The target is arsenate reductase (thioredoxin).

Target sequence: MKKIYFLCTGNSCRSQMAEGFAKKYLTDDYEIKSAGVEQHGLNPRAVQVMAERSLDISGHSSDLSDLGYFNACDLIITLCGDARDKCPMIPHGIVHEHWDLPDPAQALGTEEEILSAFRQVRDEIEQRVKGLMK

Starting minibinder sequence: GMSIEELIEEVERLLKKLDKGEGSEEDFERLKRLFSELKNAVVSNEKIKKRPAAKRIAEMFEEVLEVAEKGEKHKAVSSMIFTVFFVKQLL

Co-folded model of the target and the binder:
Amino acid sequence: MKKIYFLCTGNSCRSQMAEGFAKKYLTDDYEIKSAGVEQHGLNPRAVQVMAERSLDISGHSSDLSDLGYFNACDLIITLCGDARDKCPMIPHGIVHEHWDLPDPAQALGTEEEILSAFRQVRDEIEQRVKGLMK
Amino acid sequence: GMSIEELIEEVERLLKKLDKGEGSEEDFERLKRLFSELKNAVVSNEKIKKRPAAKRIAEMFEEVLEVAEKGEKHKAVSSMIFTVFFVKQLL
């Protein structure tokens, strides 16, 4: 399995964190990209919580989905679990996993409560990425 | 009939309106009709048929229209946005 596409709505949090972990754990045999249908910009809280795991994603960009890569990838992972999400319906002929994850950018409360939501989603994503190694 | 480009423009206008929660039932019914017309124009286009992604796009159209006919408006609109986004890359 050589090419993975992580997709979410804005490519700002969930798919960016997934890309970061995937590049750490799914090394030499994999090409890893992430994208969305909107460009929400890299979320600074995603950068912060990934840095807590010694992963620097600050240089990542929020990218729009590319049809060429979509058609060429070996695995598509959608990270949409929020009613406000815009996620593709993936044709049955493509190997696809759906990771039902809330959008932490939509979390409400104090800064501490919001960061806790980011950390919970981050940690779930890390476990799921590690599961791809098998 | 409308060209692929004209269909995309009108479909995108309706999608933007509906995505913001500003559309009527008539807007959604018109969107479904135009999206189906867009599918037919795209899948019958001889230049697009030659593109590597053509089959995958056709499959996306079919599945999204199924959802739309069931009346799942939020899911349909979301998926249509994504489908049109890819169609524009075929042009």

Every gain, loss and unchanged result described here is a computational estimate, as is every structure, and none has been measured.

## Tryptophan at 56

Tryptophan in place of the binder's Arg56 is predicted to destabilize the complex. The arginine, on helix 4, rests against target Ile94, whereas the mutant cannot be placed on the target with confidence. The bulky indole may be hard to accommodate, but there are no reliable contacts to confirm that. The starting design remains the parent.

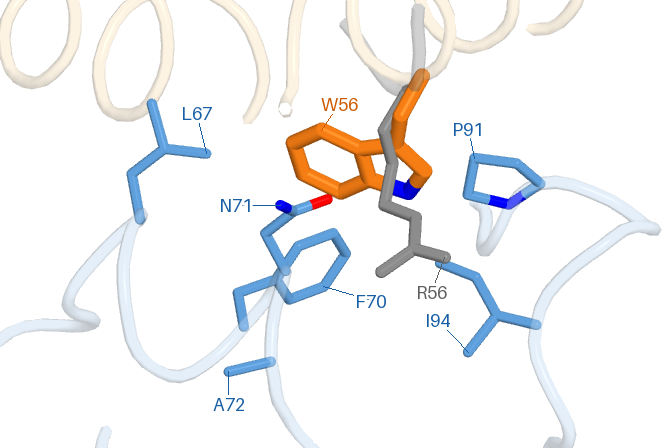
Tryptophan (orange) in place of Arg56 (gray), overlaid on the parent's pose, with target residues including Phe70, Asn71 and Ile94 in blue. The close-ups each come from a single predicted structure, whose polar contacts are dashed; some don't hold up in repeat predictions, and the text doesn't count them.

## Valine at 82

With valine in place of Phe82, computed binding goes down. The phenylalanine reaches from binder helix 5 to target Leu7, Val37, Ser65 and Pro88. Valine meets target Phe70 instead, and the binder shifts, bringing its Met60 against target Leu67. A short, branched side chain probably cannot span the space the ring fills.

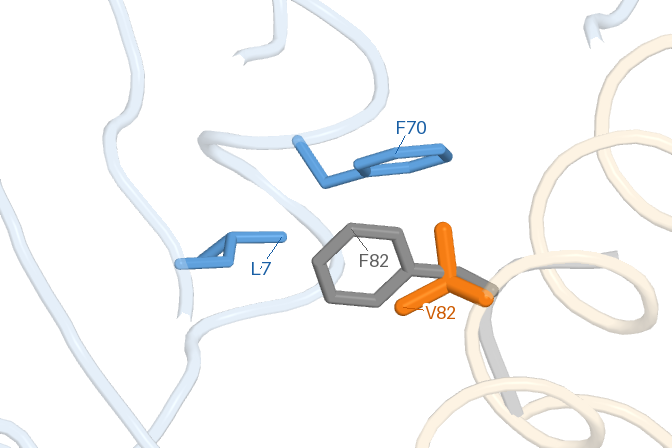
Valine in place of Phe82 near target Leu7 and Phe70, with the parent overlaid on the new pose.

## Methionine at 82

Methionine in place of Phe82 leaves computed binding about the same. It keeps target Leu7 and Ser65 while trading Val37 and Pro88 for Leu67 and Phe70. Binder Arg56 also picks up target Val37, and binder Ser79 meets target Leu67. A long, flexible hydrophobic chain seems an adequate stand-in here, but the parent keeps phenylalanine.

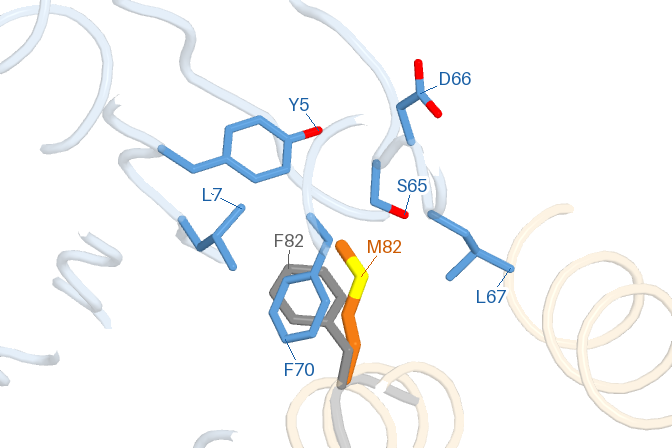
Methionine in place of Phe82 near target Leu7, Ser65, Leu67 and Phe70, with the parent overlaid on the new pose.

## Valine at 79

Valine in place of Ser79 is computed to be unfavorable. This helix 5 serine lies against target Met89, while valine sits against target Leu67 and Phe70 in a shifted pose. Although those partners are hydrophobic, the extra bulk may keep the helix from settling where it did.

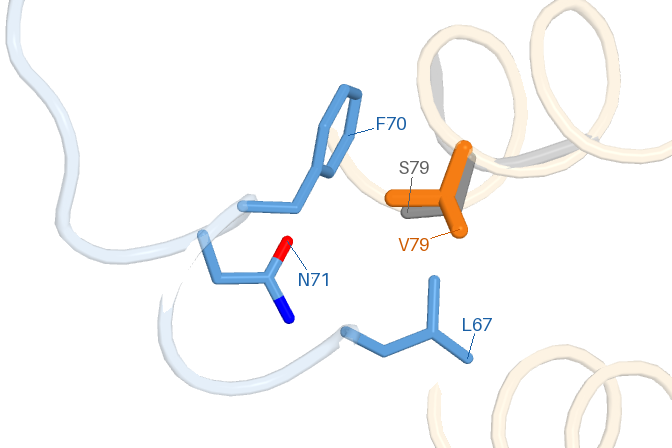
Valine in place of Ser79 near target Leu67, Phe70 and Asn71, with the parent overlaid on the new pose.

## Methionine at 75

Methionine in place of Lys75 is predicted to stabilize the complex. Both side chains lean on target Met89 from helix 5, but the pose adjusts and binder Glu63 now reaches that residue too. Methionine offers similar length without a charge, which plausibly suits a nonpolar neighbor better. This mutant becomes the parent.

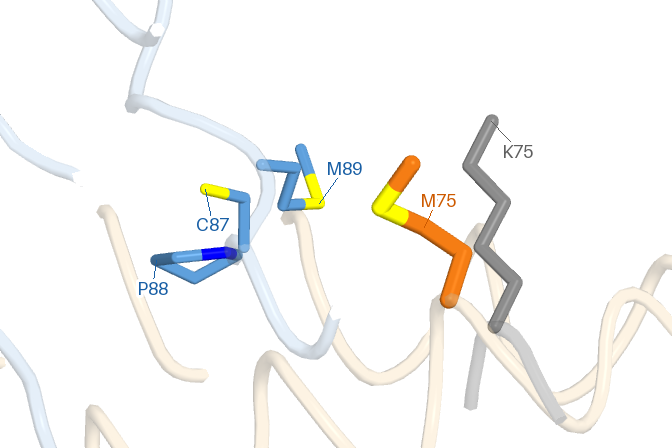
Methionine in place of Lys75, beside target Cys87, Pro88 and Met89.

## Tyrosine at 64

The mutant with tyrosine in place of Val64 ranks level with the parent. Tyrosine preserves the valine's contact from helix 4 to target Met89 and adds a hydrogen bond to that residue's backbone. However, binder Met60 loses target Phe70, and binder Glu63 loses target Met89. These changes may cancel, and valine stays.

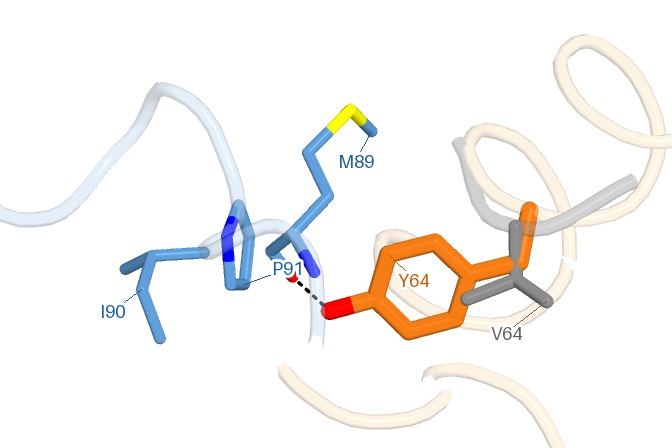
Tyrosine in place of Val64, beside target Met89, Ile90 and Pro91.

## Arginine at 86

With arginine in place of Phe86, the design is predicted to bind worse. The helix 5 ring covers target Ser65, Asp66, Leu67 and Phe70. Arginine, in a different binding arrangement, touches target Val37 and hydrogen-bonds to target Ser65 and the Gly36 backbone. Those polar links apparently do not make up for losing a hydrophobic ring against Leu67 and Phe70.

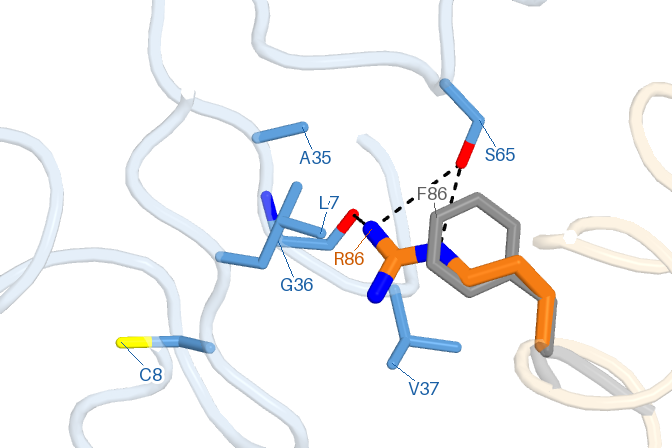
Arginine in place of Phe86 near target Gly36, Val37 and Ser65, with the parent overlaid on the new pose.

## Alanine at 63

Alanine in place of Glu63 sends computed binding down. From helix 4, glutamate lies along target Met89, Pro91 and His92, hydrogen-bonding to the histidine's side chain and backbone. Alanine only grazes Met89 and cannot form those bonds, which likely explains the drop.

Binder Arg56 also loses its bond to target Asn71, and binder Phe82 leaves target Ser65 and Phe70. New bonds from binder Ser78 and Ser79 to the target Cys87 backbone, plus a contact between binder Ile81 and target Lys86, do not appear to compensate.

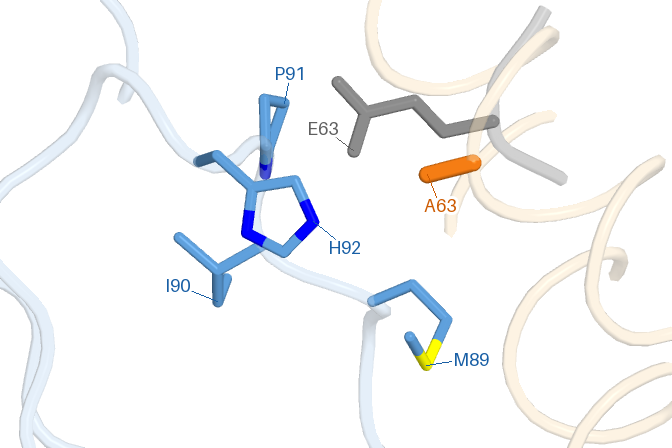
Alanine in place of Glu63, beside target Met89, Pro91 and His92.

## Leucine at 85

Leucine in place of Phe85 ranks lower than the parent. The phenylalanine, on helix 5, contacts target Leu64 and Ser65, while leucine ends up at target Pro88 with the binder docked differently. Because the whole arrangement changes, the result says little about whether the ring itself is needed.

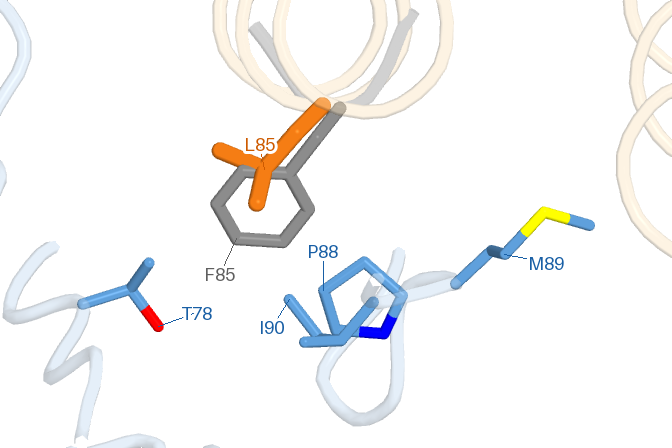
Leucine in place of Phe85 near target Pro88, Met89 and Ile90, with the parent overlaid on the new pose.

## Histidine at 56

Histidine in place of Arg56 is computed to be roughly neutral. In this parent, arginine touches target Phe70 and Ile94 and hydrogen-bonds to Asn71. Histidine retains Ile94 and the bond, exchanging Phe70 for Pro91, so a full positive charge seems dispensable.

Elsewhere, binder His74 meets target Ala83, and binder Ser78 and Ser79 bond to the target Cys87 backbone. In exchange, Ser79 gives up its bond to the target Met89 backbone, and binder Glu63 loses target Pro91 and its bond to the His92 backbone. The substitution is not kept.

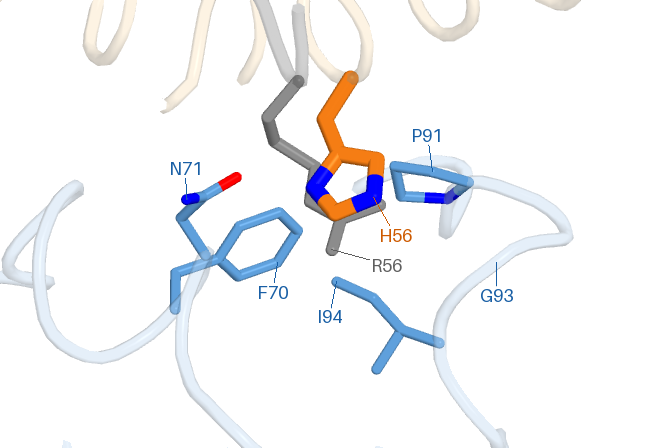
Histidine in place of Arg56, beside target Phe70, Asn71, Pro91 and Ile94.

## Valine at 74

Valine in place of His74 is predicted to destabilize the complex severely. The helix 5 histidine only brushes target Asp85, and valine finds no lasting partner as the binder adopts another pose. So light a contact does not explain so large a loss.

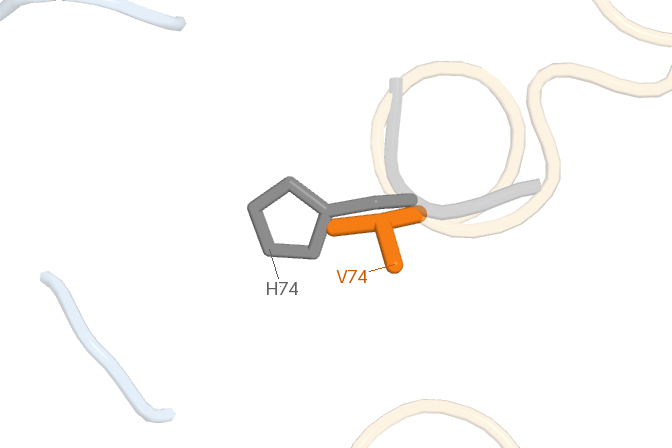
Valine in place of His74, with the parent overlaid on the new pose and no target residue close enough to draw.

## Leucine at 56

Computed binding goes up with leucine in place of Arg56. Leucine gives up the hydrogen bond to target Asn71 but nestles among target Phe70, Asn71, Pro91 and Ile94, while binder Met60 loses touch with Phe70. Taken with tryptophan and histidine, this suggests a largely nonpolar patch best served by a medium-sized hydrophobic side chain. The new parent carries Leu56 and Met75.

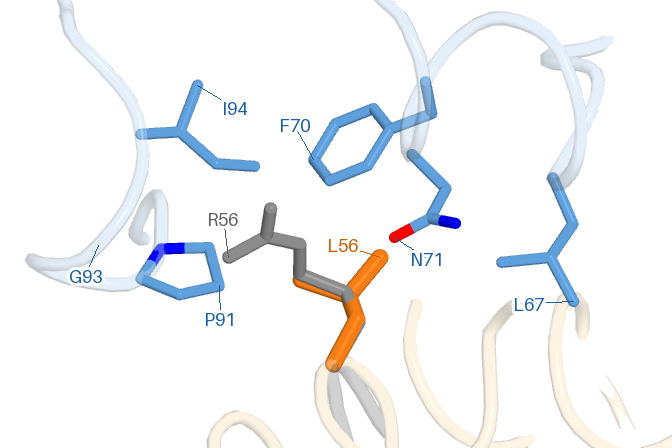
Leucine in place of Arg56, beside target Phe70, Asn71, Pro91 and Ile94.

## Methionine at 82, revisited

In this parent, methionine in place of Phe82 is computed to be unfavorable. It holds the ring's contacts with target Val37, Phe70 and Pro88 but drops Ser65, and binder Phe86 loses target Asp66. The same substitution is neutral in the starting design, so the fit that comes with Met75 and Leu56 may depend more on the ring's shape.

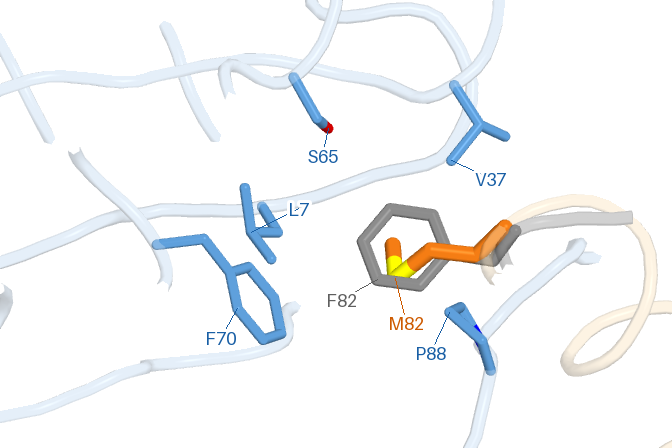
Methionine in place of Phe82, beside target Val37, Ser65, Phe70 and Pro88.

## Serine at 85

With serine in place of Phe85, the design is predicted to bind better. The ring's contacts with target Leu64 and Ser65 disappear, and serine makes no persistent ones of its own, so contacts do not explain the gain. Given the leucine result in an earlier parent, one possibility is that a hydrophobic group here encourages competing poses. Ser85 joins Leu56 and Met75 in the parent.

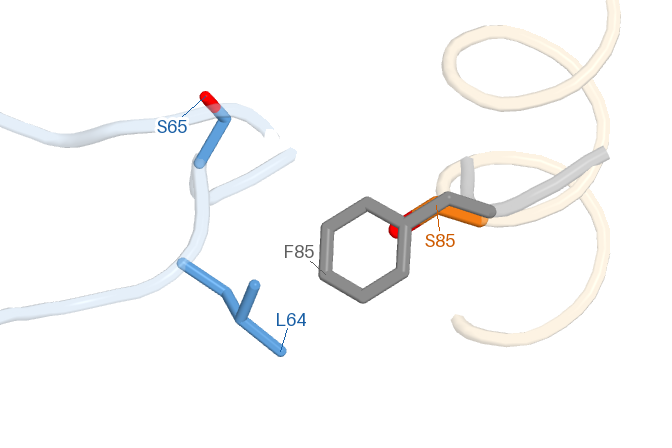
Serine in place of Phe85, beside target Leu64 and Ser65.

## Leucine at 86

The mutant with leucine in place of Phe86 ranks lower. Leucine still reaches target Ser65, Leu67 and Phe70 but misses Asp66. Binder Gln89 takes up that contact and binder Met60 regains target Phe70, while binder Met75 loses target Pro88. As arginine also ranks lower here, the site seems to prefer a broad aromatic face.

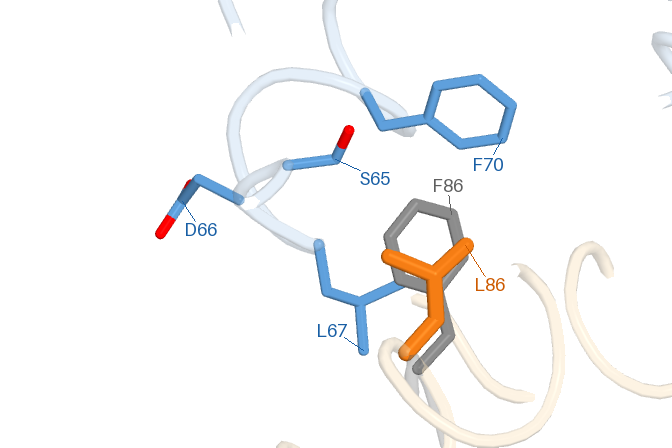
Leucine in place of Phe86, beside target Ser65, Asp66, Leu67 and Phe70.

## Tyrosine at 82

Tyrosine in place of Phe82 is predicted to destabilize the complex. It keeps target Val37, Ser65, Phe70 and Pro88, adds Leu7 and hydrogen-bonds to Ser65, though binder Met75 comes away from target Pro88. Burying the hydroxyl, or making room for it, may cost more than the new bond returns.

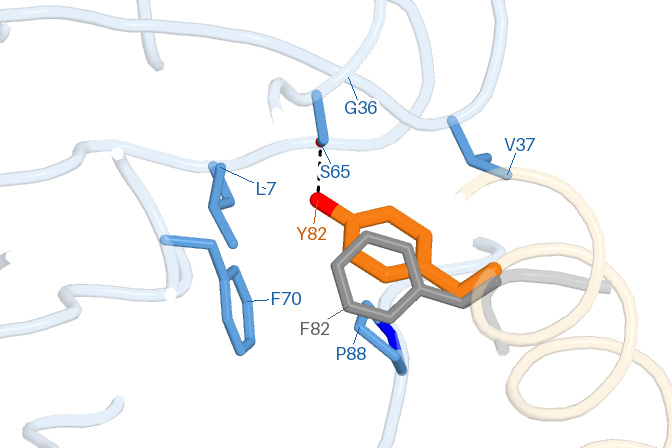
Tyrosine in place of Phe82, beside target Leu7, Val37, Ser65, Phe70 and Pro88.

## Arginine at 78

Computed binding goes down sharply with arginine in place of Ser78. The helix 5 serine sits against target Lys86, and the mutant yields no trustworthy bound structure. Crowding and repulsion between positive charges are plausible causes, though neither can be checked without a reliable pose.

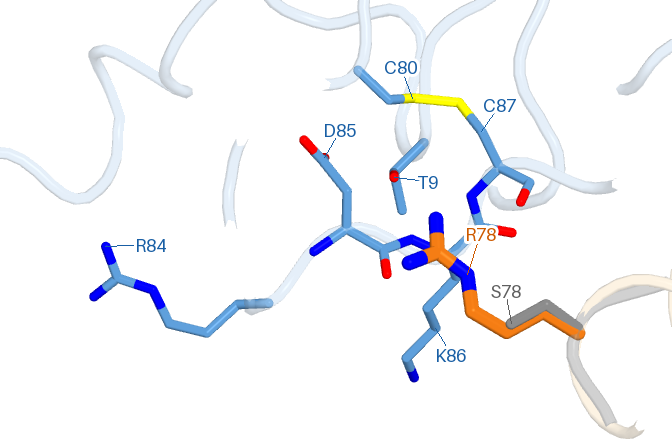
Arginine in place of Ser78, overlaid on the parent's pose near target Arg84, Asp85, Lys86 and Cys87.

## What this target wants

The best design combines methionine in place of Lys75, leucine in place of Arg56 and serine in place of Phe85. It ranks far higher than the start, and its interface is predicted with confidence.

Final sequence: GMSIEELIEEVERLLKKLDKGEGSEEDFERLKRLFSELKNAVVSNEKIKKRPAAKLIAEMFEEVLEVAEKGEKHMAVSSMIFTVSFVKQLL

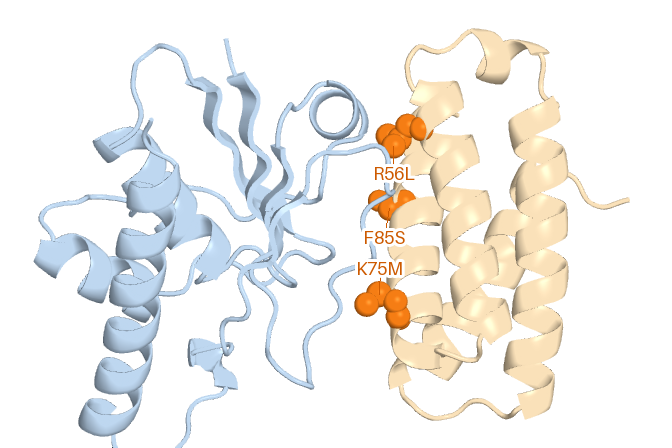
The final complex, with the target pale blue, the binder pale orange and the substituted side chains Leu56, Met75 and Ser85 as orange spheres.

The predictions favor a mostly hydrophobic interface built on binder helices 4 and 5. Phenylalanine is preferred at 82, against target Val37, Ser65, Phe70 and Pro88, and at 86, over target Ser65 through Leu67 and Phe70. A medium-sized nonpolar leucine at 56 suits target Phe70, Pro91 and Ile94, while an uncharged methionine at 75 joins binder Val64 and Val67 around target Met89.

Among the polar positions, the predictions favor keeping Glu63, which hydrogen-bonds to target His92, and His74, which in the final model bonds to the target Asp85 backbone. Binder Asp19 forms a salt bridge with target Lys86, and binder Gln89 bonds to the backbone of target Ser65 and Leu67, though no mutant tests either.

Small serines are favored at binder positions 78, 79 and 85. The substitutions to avoid, on these estimates, are above all arginine at 78 and valine at 74. They are followed by tryptophan at 56, alanine at 63, valine at 79, leucine at 85, and smaller or more polar replacements for the rings at 82 and 86.